# Antibody Fv design against a high-potential iron-sulfur protein

Target, a high-potential iron-sulfur protein from Pseudomonadota: MVSRRNFVKLAAVSASVPLLGQVSLSASAAEKVPADDPAALSLKYVEVASDATRTDKGGVAGADQICGNCRFYADSDTPDWGGCVLFQNRLVAKGGWCVGWVPAT

Starting Fv: VH: EVQLVQSGAEVKKPGESLKISCKASGYDLDELWLGWVRQMPGKGLEWMGIIQLVDGSARYSPSFQGQVTISADKSISTAYLQWSSLKASDTAMYYCARFDFGRVAFDYWGQGTLVTVSS VL: DIQMTQSPSSLSASVGDRVTITCQASQDIRDFLNWYQQKPGKAPKLLIYDASKLQTGVPSRFSGSGSGTDFTLTISSLQPEDIATYYCQQMYDGPRYTFGQGTKVEIK

This is the structural model for those sequences.
């Protein structure tokens, strides 16, 4: 469920490209976490961090906490969006936040 | 502190149904994710799936999708693992464990429920 | 699925020995790796999270290292109470939080 479900290889023409066949070149781009996603609702995920009440944590003021400086965030090819481990590596807004936030350190 | 107490051991015959439980107690249970792990006799740990108690959303390992049902009753902080028709190969110890977001780990484990399925 | 391969499958060592257990992931999982200890007849217990961070209450003779695909659990001085099976678990590809097959540690 969480991985790139559709590791659908792009249409394999007769070209032999051995290593690219093992790389996940699936046609599925990582999906953005929808607002009604059950995990997003449970973790109180917001795409704009200032929409949440955020308390100080891990030496970082609540007002400074965003997905972009979270332990679980990794940059993606989509500007201002990155993968989040808590959402099966689906995309979250870099300026967003959820209750699972932990400093990247 | 979180405690996970599982239902008692079960002895069943093939074809029977079974529902085992994992009751959570302790602080801050509204954000509780509980996982289920199988351990067949003499074998290692196998990941089965996870559930959010608050809304009952379950997500399964591919090898267990359609083989078991994971459910929850949030009013009593309890998750369930359920078979509609047991097989002898379901004989195993079953653990529940709490997902800790801060550590990205399963930090509290239930005592286990031994399920024995034999004719 | 991300496959997790532990080595060795079992080992015997003397009290006081340094014990090393390895875990290899089939793909890069960064540092999203945990180690668990399971004593005979007991539930697993978290030892190490984030590849190298020691869980509260775990003796300091346990340590973890590695990132990417290769990880190591070390017991600096084996004690009799460390008889157990040790499991790694990747946390990168949720909800498919796969375990290694386990490493059984015994005292000779």

The starting site centers on two target loops, one carrying Arg71 and Phe72, the other Val85, Leu86 and Gln88. Light-chain Asp31 and Asp50 form salt bridges with target Arg71, while light-chain Phe32 lies against target Arg71, Phe72 and Val85. In CDR-H3, heavy-chain Phe99, Phe101 and Val104 together cover target Leu43, Phe72 and Leu86.

Numbering is sequential along each chain. All structures and outcomes are computed rather than measured, with each effect derived by comparing predicted interfaces.

## CDR-L3 and neighboring loops

In round 1, predicted binding by the light-chain D93N/R96D variant resembles that of the starting design. Neither CDR-L3 position has a stable target contact before or after, which may explain why the charge changes are tolerated. The mutations are not kept.

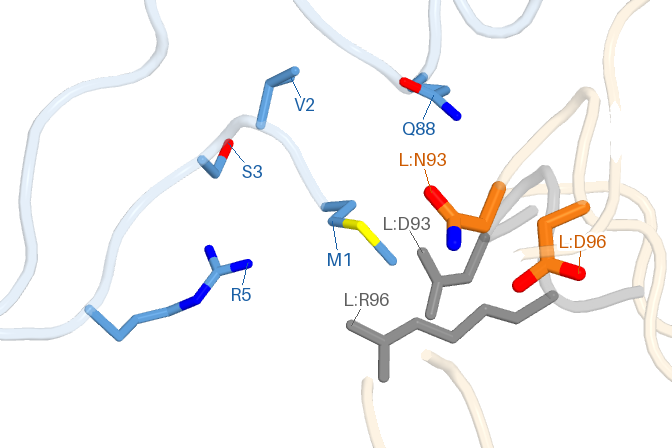
Light-chain D93N/R96D near target Met1, Val2, Ser3, Arg5 and Gln88, with old side chains gray, new ones orange and target residues blue. Throughout, dashed lines are the polar contacts of just the one model drawn; the text counts only contacts that most of the models share.

Round 2, light-chain Y92K, is neutral in the prediction and is set aside. The hydrogen bond to target Asn89 comes from this residue's backbone, so lysine can supply it as tyrosine does. The pose shifts, trading the contact between heavy-chain Phe99 and target Leu86 for others, including heavy-chain Trp33 against target Gln88.

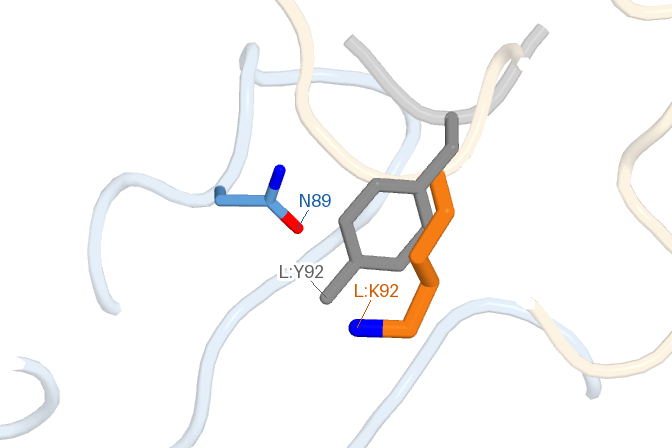
Light-chain Y92K with target Asn89.

In round 3, the model suggests that light-chain D50L/P95R leaves affinity about where it was. Leu50 exchanges the salt bridge to target Arg71 for packing, and Arg95 rests against target Gln88 as proline did. Added contacts with target Val85 and Gly100 may offset the lost charge pair. Neither mutation is retained.

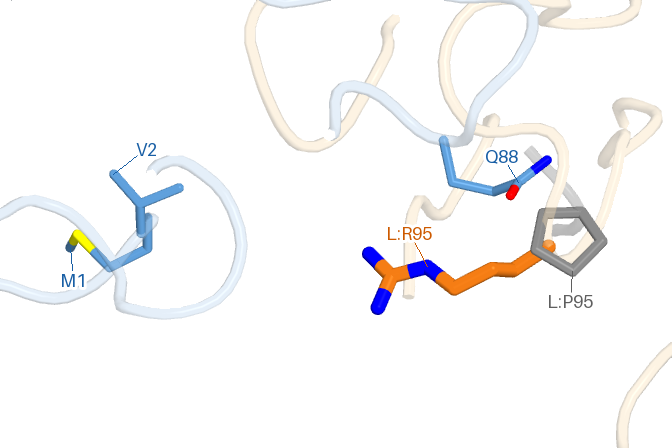
Light-chain P95R with target Met1, Val2 and Gln88.

Round 4 combines heavy-chain G56S with light-chain D93N, and modeled binding hardly changes. Neither position engages the target steadily in either form. In a shifted pose, heavy-chain Phe99 and Phe101 leave the target leucines, while the light chain gains contacts at target Arg71 and Val85, perhaps in compensation. The starting design stands.

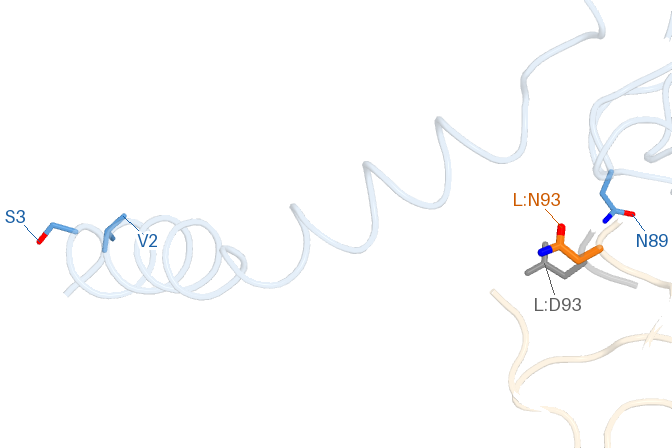
Light-chain D93N with target Val2, Ser3 and Asn89.

## CDR-H2 and the target helix

In round 5, predicted binding by the heavy-chain D55E variant surpasses that of the starting design. Aspartate only grazes target Pro38, whereas glutamate, one methylene longer, packs against target Leu41 and Ser42. Heavy-chain Trp33 gains a hydrogen bond to target Ser42, and heavy-chain Gln52 and Ser57 meet target Pro38, although heavy-chain Phe101 loses target Leu86. With charge unchanged, reach is the likely cause. This becomes the best design so far.

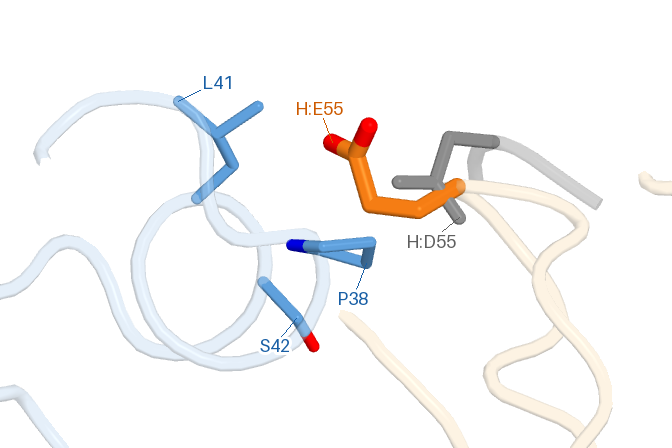
Heavy-chain D55E with target Pro38, Leu41 and Ser42.

## CDR-L1 and target Arg71

Round 6, light-chain F32Y/G94N, is predicted to be far worse and is discarded. Phe32 had covered target Arg71, Phe72 and Val85, and Gly94 had brushed target Gln88. The variant has no reliable docked structure. An added hydroxyl could crowd that patch, or CDR-L3 may need glycine's flexibility, but the pair cannot separate these explanations.

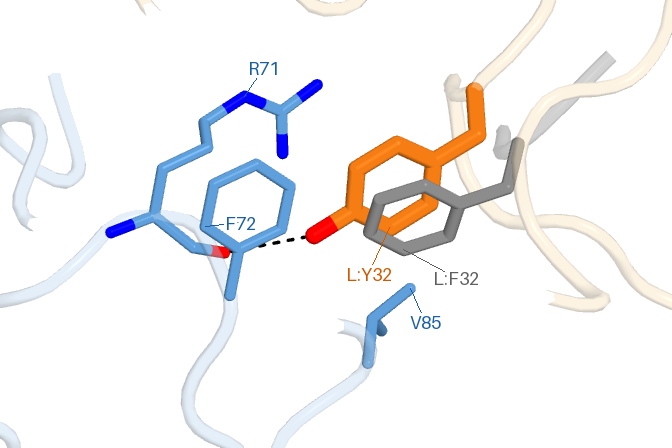
Light-chain F32Y with target Arg71, Phe72 and Val85.

In round 7, the model suggests that heavy-chain E55I with light-chain R30E leaves affinity much lower. Light-chain Arg30 sits near the like-charged target Arg71, so an acid there looks attractive. However, the pose moves and Glu30 pairs with target Arg5 instead. Heavy-chain Ile55 keeps target Ser42 but loses Leu41, and contacts with target Pro38 and Ala39 disappear. Either mutation could be responsible, and both are dropped.

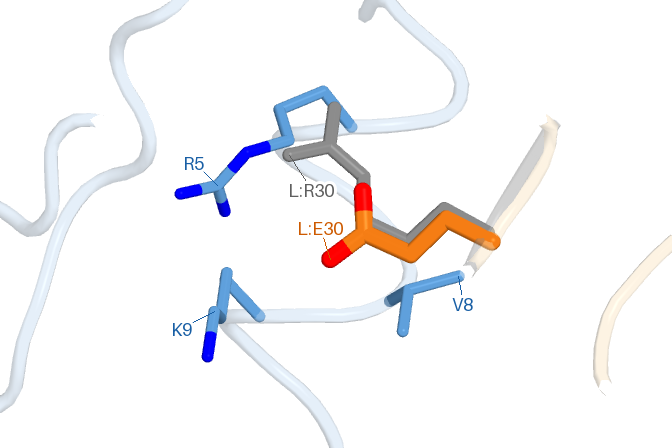
Light-chain R30E with target Arg5, Val8 and Lys9, the old binder overlaid on the new pose.

Round 8 pairs heavy-chain F99D with light-chain F32V, which greatly loosens modeled binding. The two rings had lain on target Leu86 and on the target patch around Phe72, respectively, and the variant cannot be placed with confidence. A charge beside a leucine and a smaller side chain on the patch could each be costly. The pair is rejected.

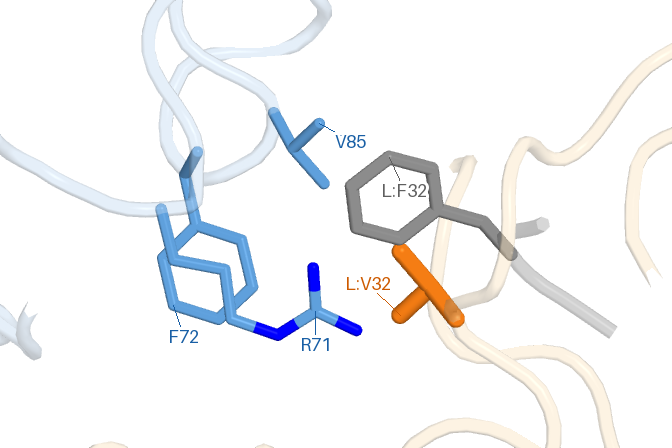
Light-chain F32V with target Arg71, Phe72 and Val85.

In round 9, predicted binding by the light-chain R30K/D31Y variant falls far behind the best design so far, which remains unchanged. Lysine preserves the charge at position 30, but tyrosine cannot reproduce the salt bridge from Asp31 to target Arg71. That loss is a plausible cause, though no dependable pose is available to check it.

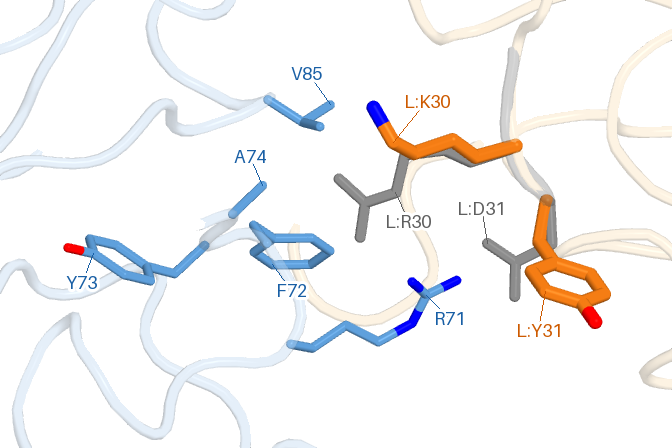
Light-chain R30K/D31Y overlaid on the earlier pose, with target Arg71, Phe72, Tyr73, Ala74 and Val85.

## CDR-L3 and the target loop around Gln88

Round 10, light-chain P95V, is worse in the prediction and is not kept. Proline only skims target Gln88, and valine has no stable contact. The pose shifts, separating heavy-chain Trp33 and Gln52 from the target helix. Valine may give up proline's backbone constraint without reaching any new surface in return.

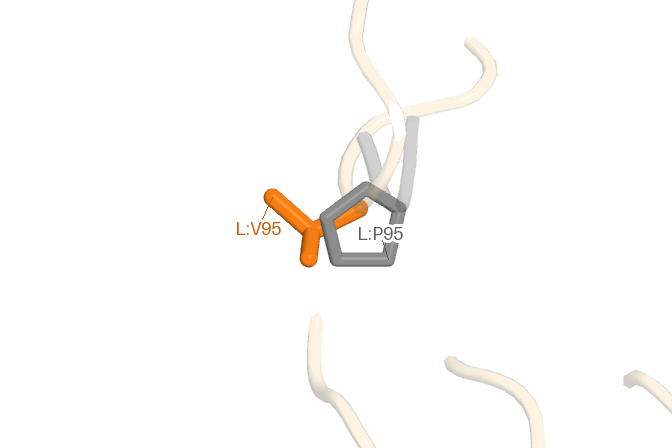
Light-chain P95V, with the old binder overlaid on the new pose and no target residue close enough to draw.

In round 11, the model suggests that light-chain P95F/Y97F leaves affinity much higher. Phe95 packs against target Leu86, a hydrophobic partner suited to its ring, while position 97 has no steady contact in either form. As the pose adjusts, heavy-chain Phe101 regains target Leu86, and heavy-chain Arg59 engages target Ala39 and Ser42 while heavy-chain Trp33 and Gln52 lose helix contacts. The contacts point to Phe95, but an indirect contribution from Phe97 is possible. Both are carried forward.

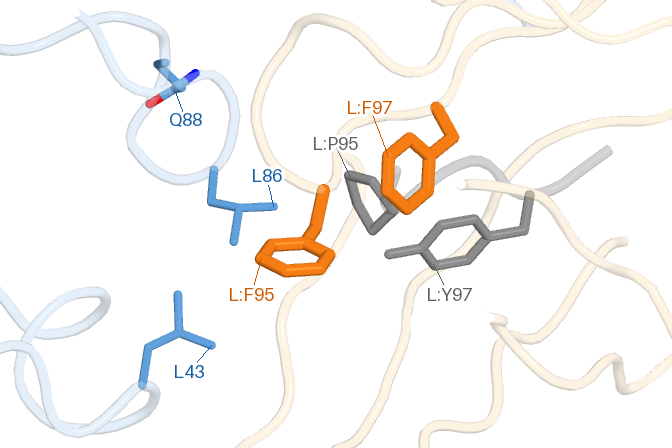
Light-chain P95F/Y97F with target Leu43, Leu86 and Gln88.

Round 12 joins heavy-chain Q52E to light-chain D93N, and modeled binding loosens. Heavy-chain position 52 loses its marginal contact with target Ser42. Light-chain Asp93 by now hydrogen-bonds to target Gln88, whereas asparagine merely brushes target Val85 and Gln88. A mutation tolerated in rounds 1 and 4 may therefore carry a cost in this pose, although the new heavy-chain charge could also matter. Neither is kept.

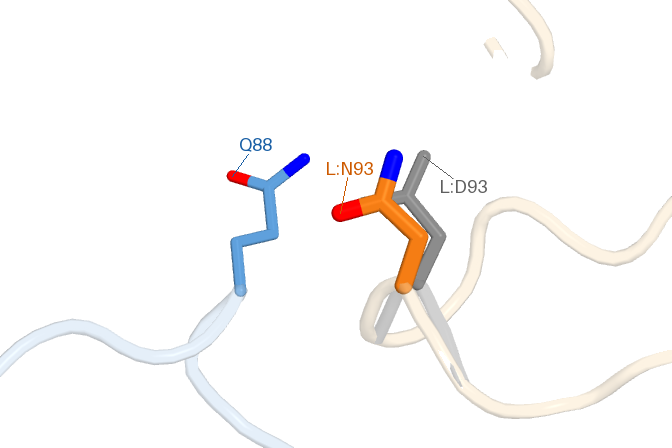
Light-chain D93N with target Gln88.

## CDR-H3 and the flanking contacts

In round 13, predicted binding by the heavy-chain F101E variant trails the best design so far by a wide margin. Phenylalanine spans target Phe72, Leu86 and Gly100, while glutamate, in a shifted pose, only grazes target Val99 and Val102. A carboxylate appears poorly suited to this nonpolar surface, and the mutation is discarded.

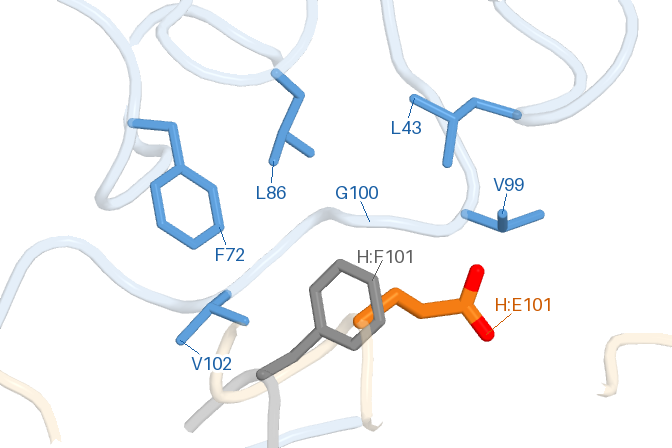
Heavy-chain F101E with target Leu43, Phe72, Leu86, Val99, Gly100 and Val102.

Round 14, heavy-chain F101L with light-chain D50E, is predicted to be far worse and is dropped. Heavy-chain Leu101 keeps target Leu86 and Gly100 and adds Leu43, but it misses target Phe72. Light-chain Glu50 preserves the salt bridge to target Arg71. The lost aromatic contact is thus the likelier cause, though it is not isolated.

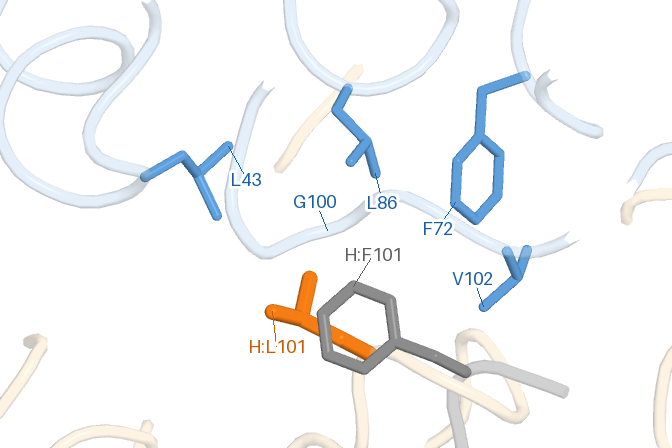
Heavy-chain F101L with target Leu43, Phe72, Leu86, Gly100 and Val102.

In round 15, the model suggests that heavy-chain R59V with light-chain R30L lowers affinity sharply. Heavy-chain Arg59 hydrogen-bonds to target Ser42 and the backbone of target Ala39, whereas valine retains only the packing on Ala39. Light-chain Leu30 removes the like-charge pairing with target Arg71 but makes no stable contact. New packing in the shifted pose apparently cannot replace the hydrogen bonds, although either mutation may contribute. Both are rejected.

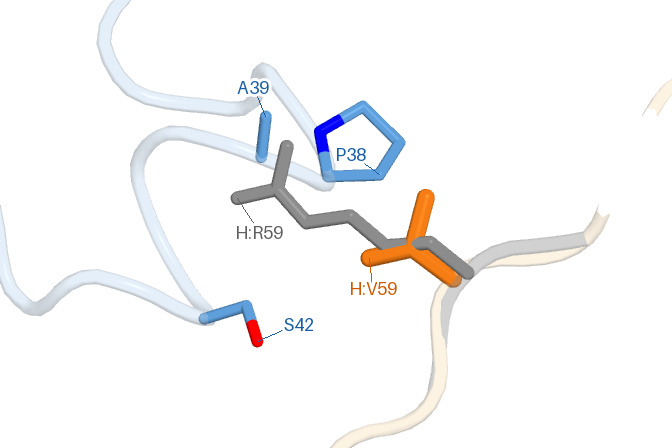
Heavy-chain R59V with target Pro38, Ala39 and Ser42, the old binder overlaid on the new pose.

Round 16 tests heavy-chain F101V alone, and modeled binding is much looser. The pose shifts, and valine touches target Leu43 and Gly100 but reaches neither Phe72 nor Leu86. Hydrophobicity alone seems insufficient, since all three replacements at this position lose target Phe72. Phenylalanine stays.

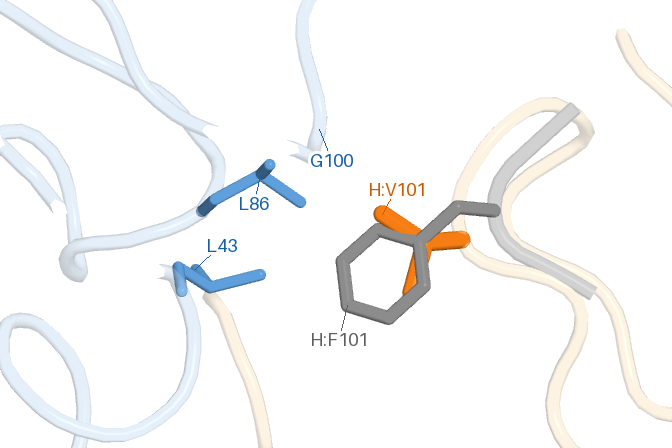
Heavy-chain F101V with target Leu43, Leu86 and Gly100, the old binder overlaid on the new pose.

In round 17, predicted binding by the light-chain R30G/D31Q variant falls far short of the best design so far, and it is set aside. Glycine removes the positive charge near target Arg71, but neutral glutamine cannot form Asp31's salt bridge. No trustworthy pose emerges. As in round 9, the result is consistent with a need for the acid at position 31, without proving it.

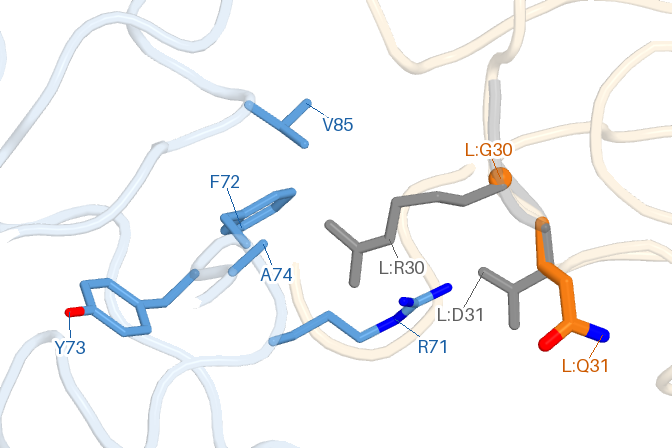
Light-chain R30G/D31Q overlaid on the earlier pose, with target Arg71, Phe72, Tyr73, Ala74 and Val85.

Round 18, heavy-chain V104A/A105G, is better in the prediction, and both mutations are kept. Ala104 packs against target Phe72 as valine did, and position 105 has no stable contact before or after. The pose shifts, and light-chain Tyr92 recovers its backbone hydrogen bond to target Asn89. Smaller residues may let CDR-H3 settle more easily, but the contacts explain the gain only in part.

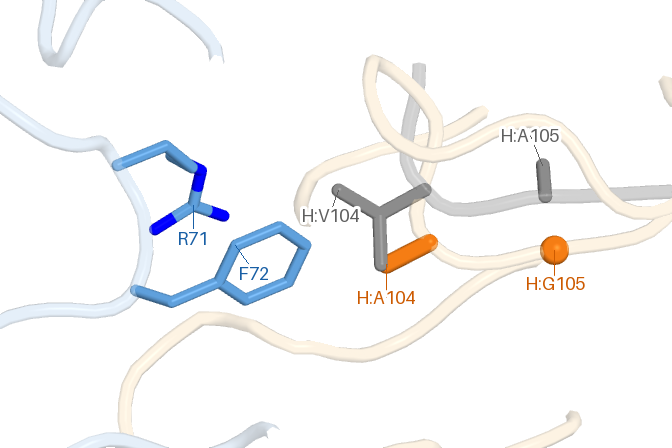
Heavy-chain V104A/A105G with target Arg71 and Phe72.

## The resulting interface

The best design overall comes from round 18 and carries heavy-chain D55E/V104A/A105G and light-chain P95F/Y97F. Its interface is modeled with confidence, and it is predicted to bind far better than the starting Fv.

Final sequence: VH: EVQLVQSGAEVKKPGESLKISCKASGYDLDELWLGWVRQMPGKGLEWMGIIQLVEGSARYSPSFQGQVTISADKSISTAYLQWSSLKASDTAMYYCARFDFGRAGFDYWGQGTLVTVSS VL: DIQMTQSPSSLSASVGDRVTITCQASQDIRDFLNWYQQKPGKAPKLLIYDASKLQTGVPSRFSGSGSGTDFTLTISSLQPEDIATYYCQQMYDGFRFTFGQGTKVEIK

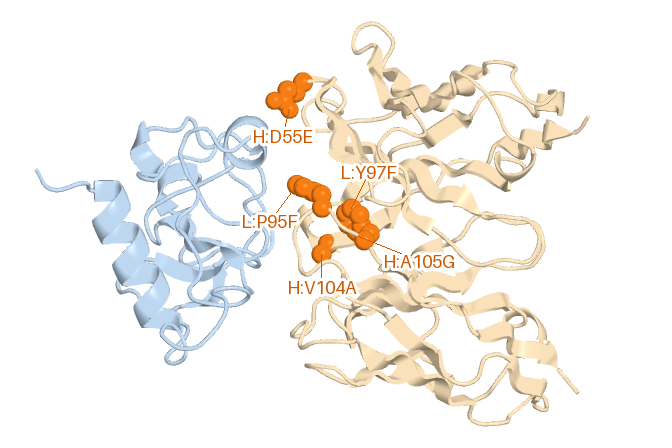
The final complex, with the target pale blue, the binder pale orange and side chains that differ from the start as orange spheres.

## What the target wants from a binder

The predictions favor aromatic cover of the target's nonpolar patch. Heavy-chain Phe101 spans target Leu43, Phe72, Leu86 and Gly100, and it has the strongest support from single mutations. Light-chain Phe32 covers target Arg71, Phe72 and Val85. Light-chain Phe95, introduced with Phe97, ends up on target Leu43 beside heavy-chain Trp33. Small residues are favored as a pair at heavy-chain positions 104 and 105.

Around this core, the predictions favor acids facing target Arg71, with light-chain Asp31 appearing less dispensable than Asp50. Long polar side chains suit the target helix, where heavy-chain Glu55 hydrogen-bonds to Ser42 and heavy-chain Arg59 rests on Ala39. The CDR-L3 backbone supplies hydrogen bonds from light-chain Tyr92 and Gly94 to target Asn89 and Val85, respectively.

The predictions argue against a charged or smaller residue at heavy-chain 101 and against valine at light-chain 95. They also discourage replacing light-chain Asp31 or Phe32, or heavy-chain Arg59, though that evidence comes from paired mutations. Even light-chain Arg30, despite its like-charged neighbor on the target, warrants caution, since every paired change that replaces it is predicted to bind far worse.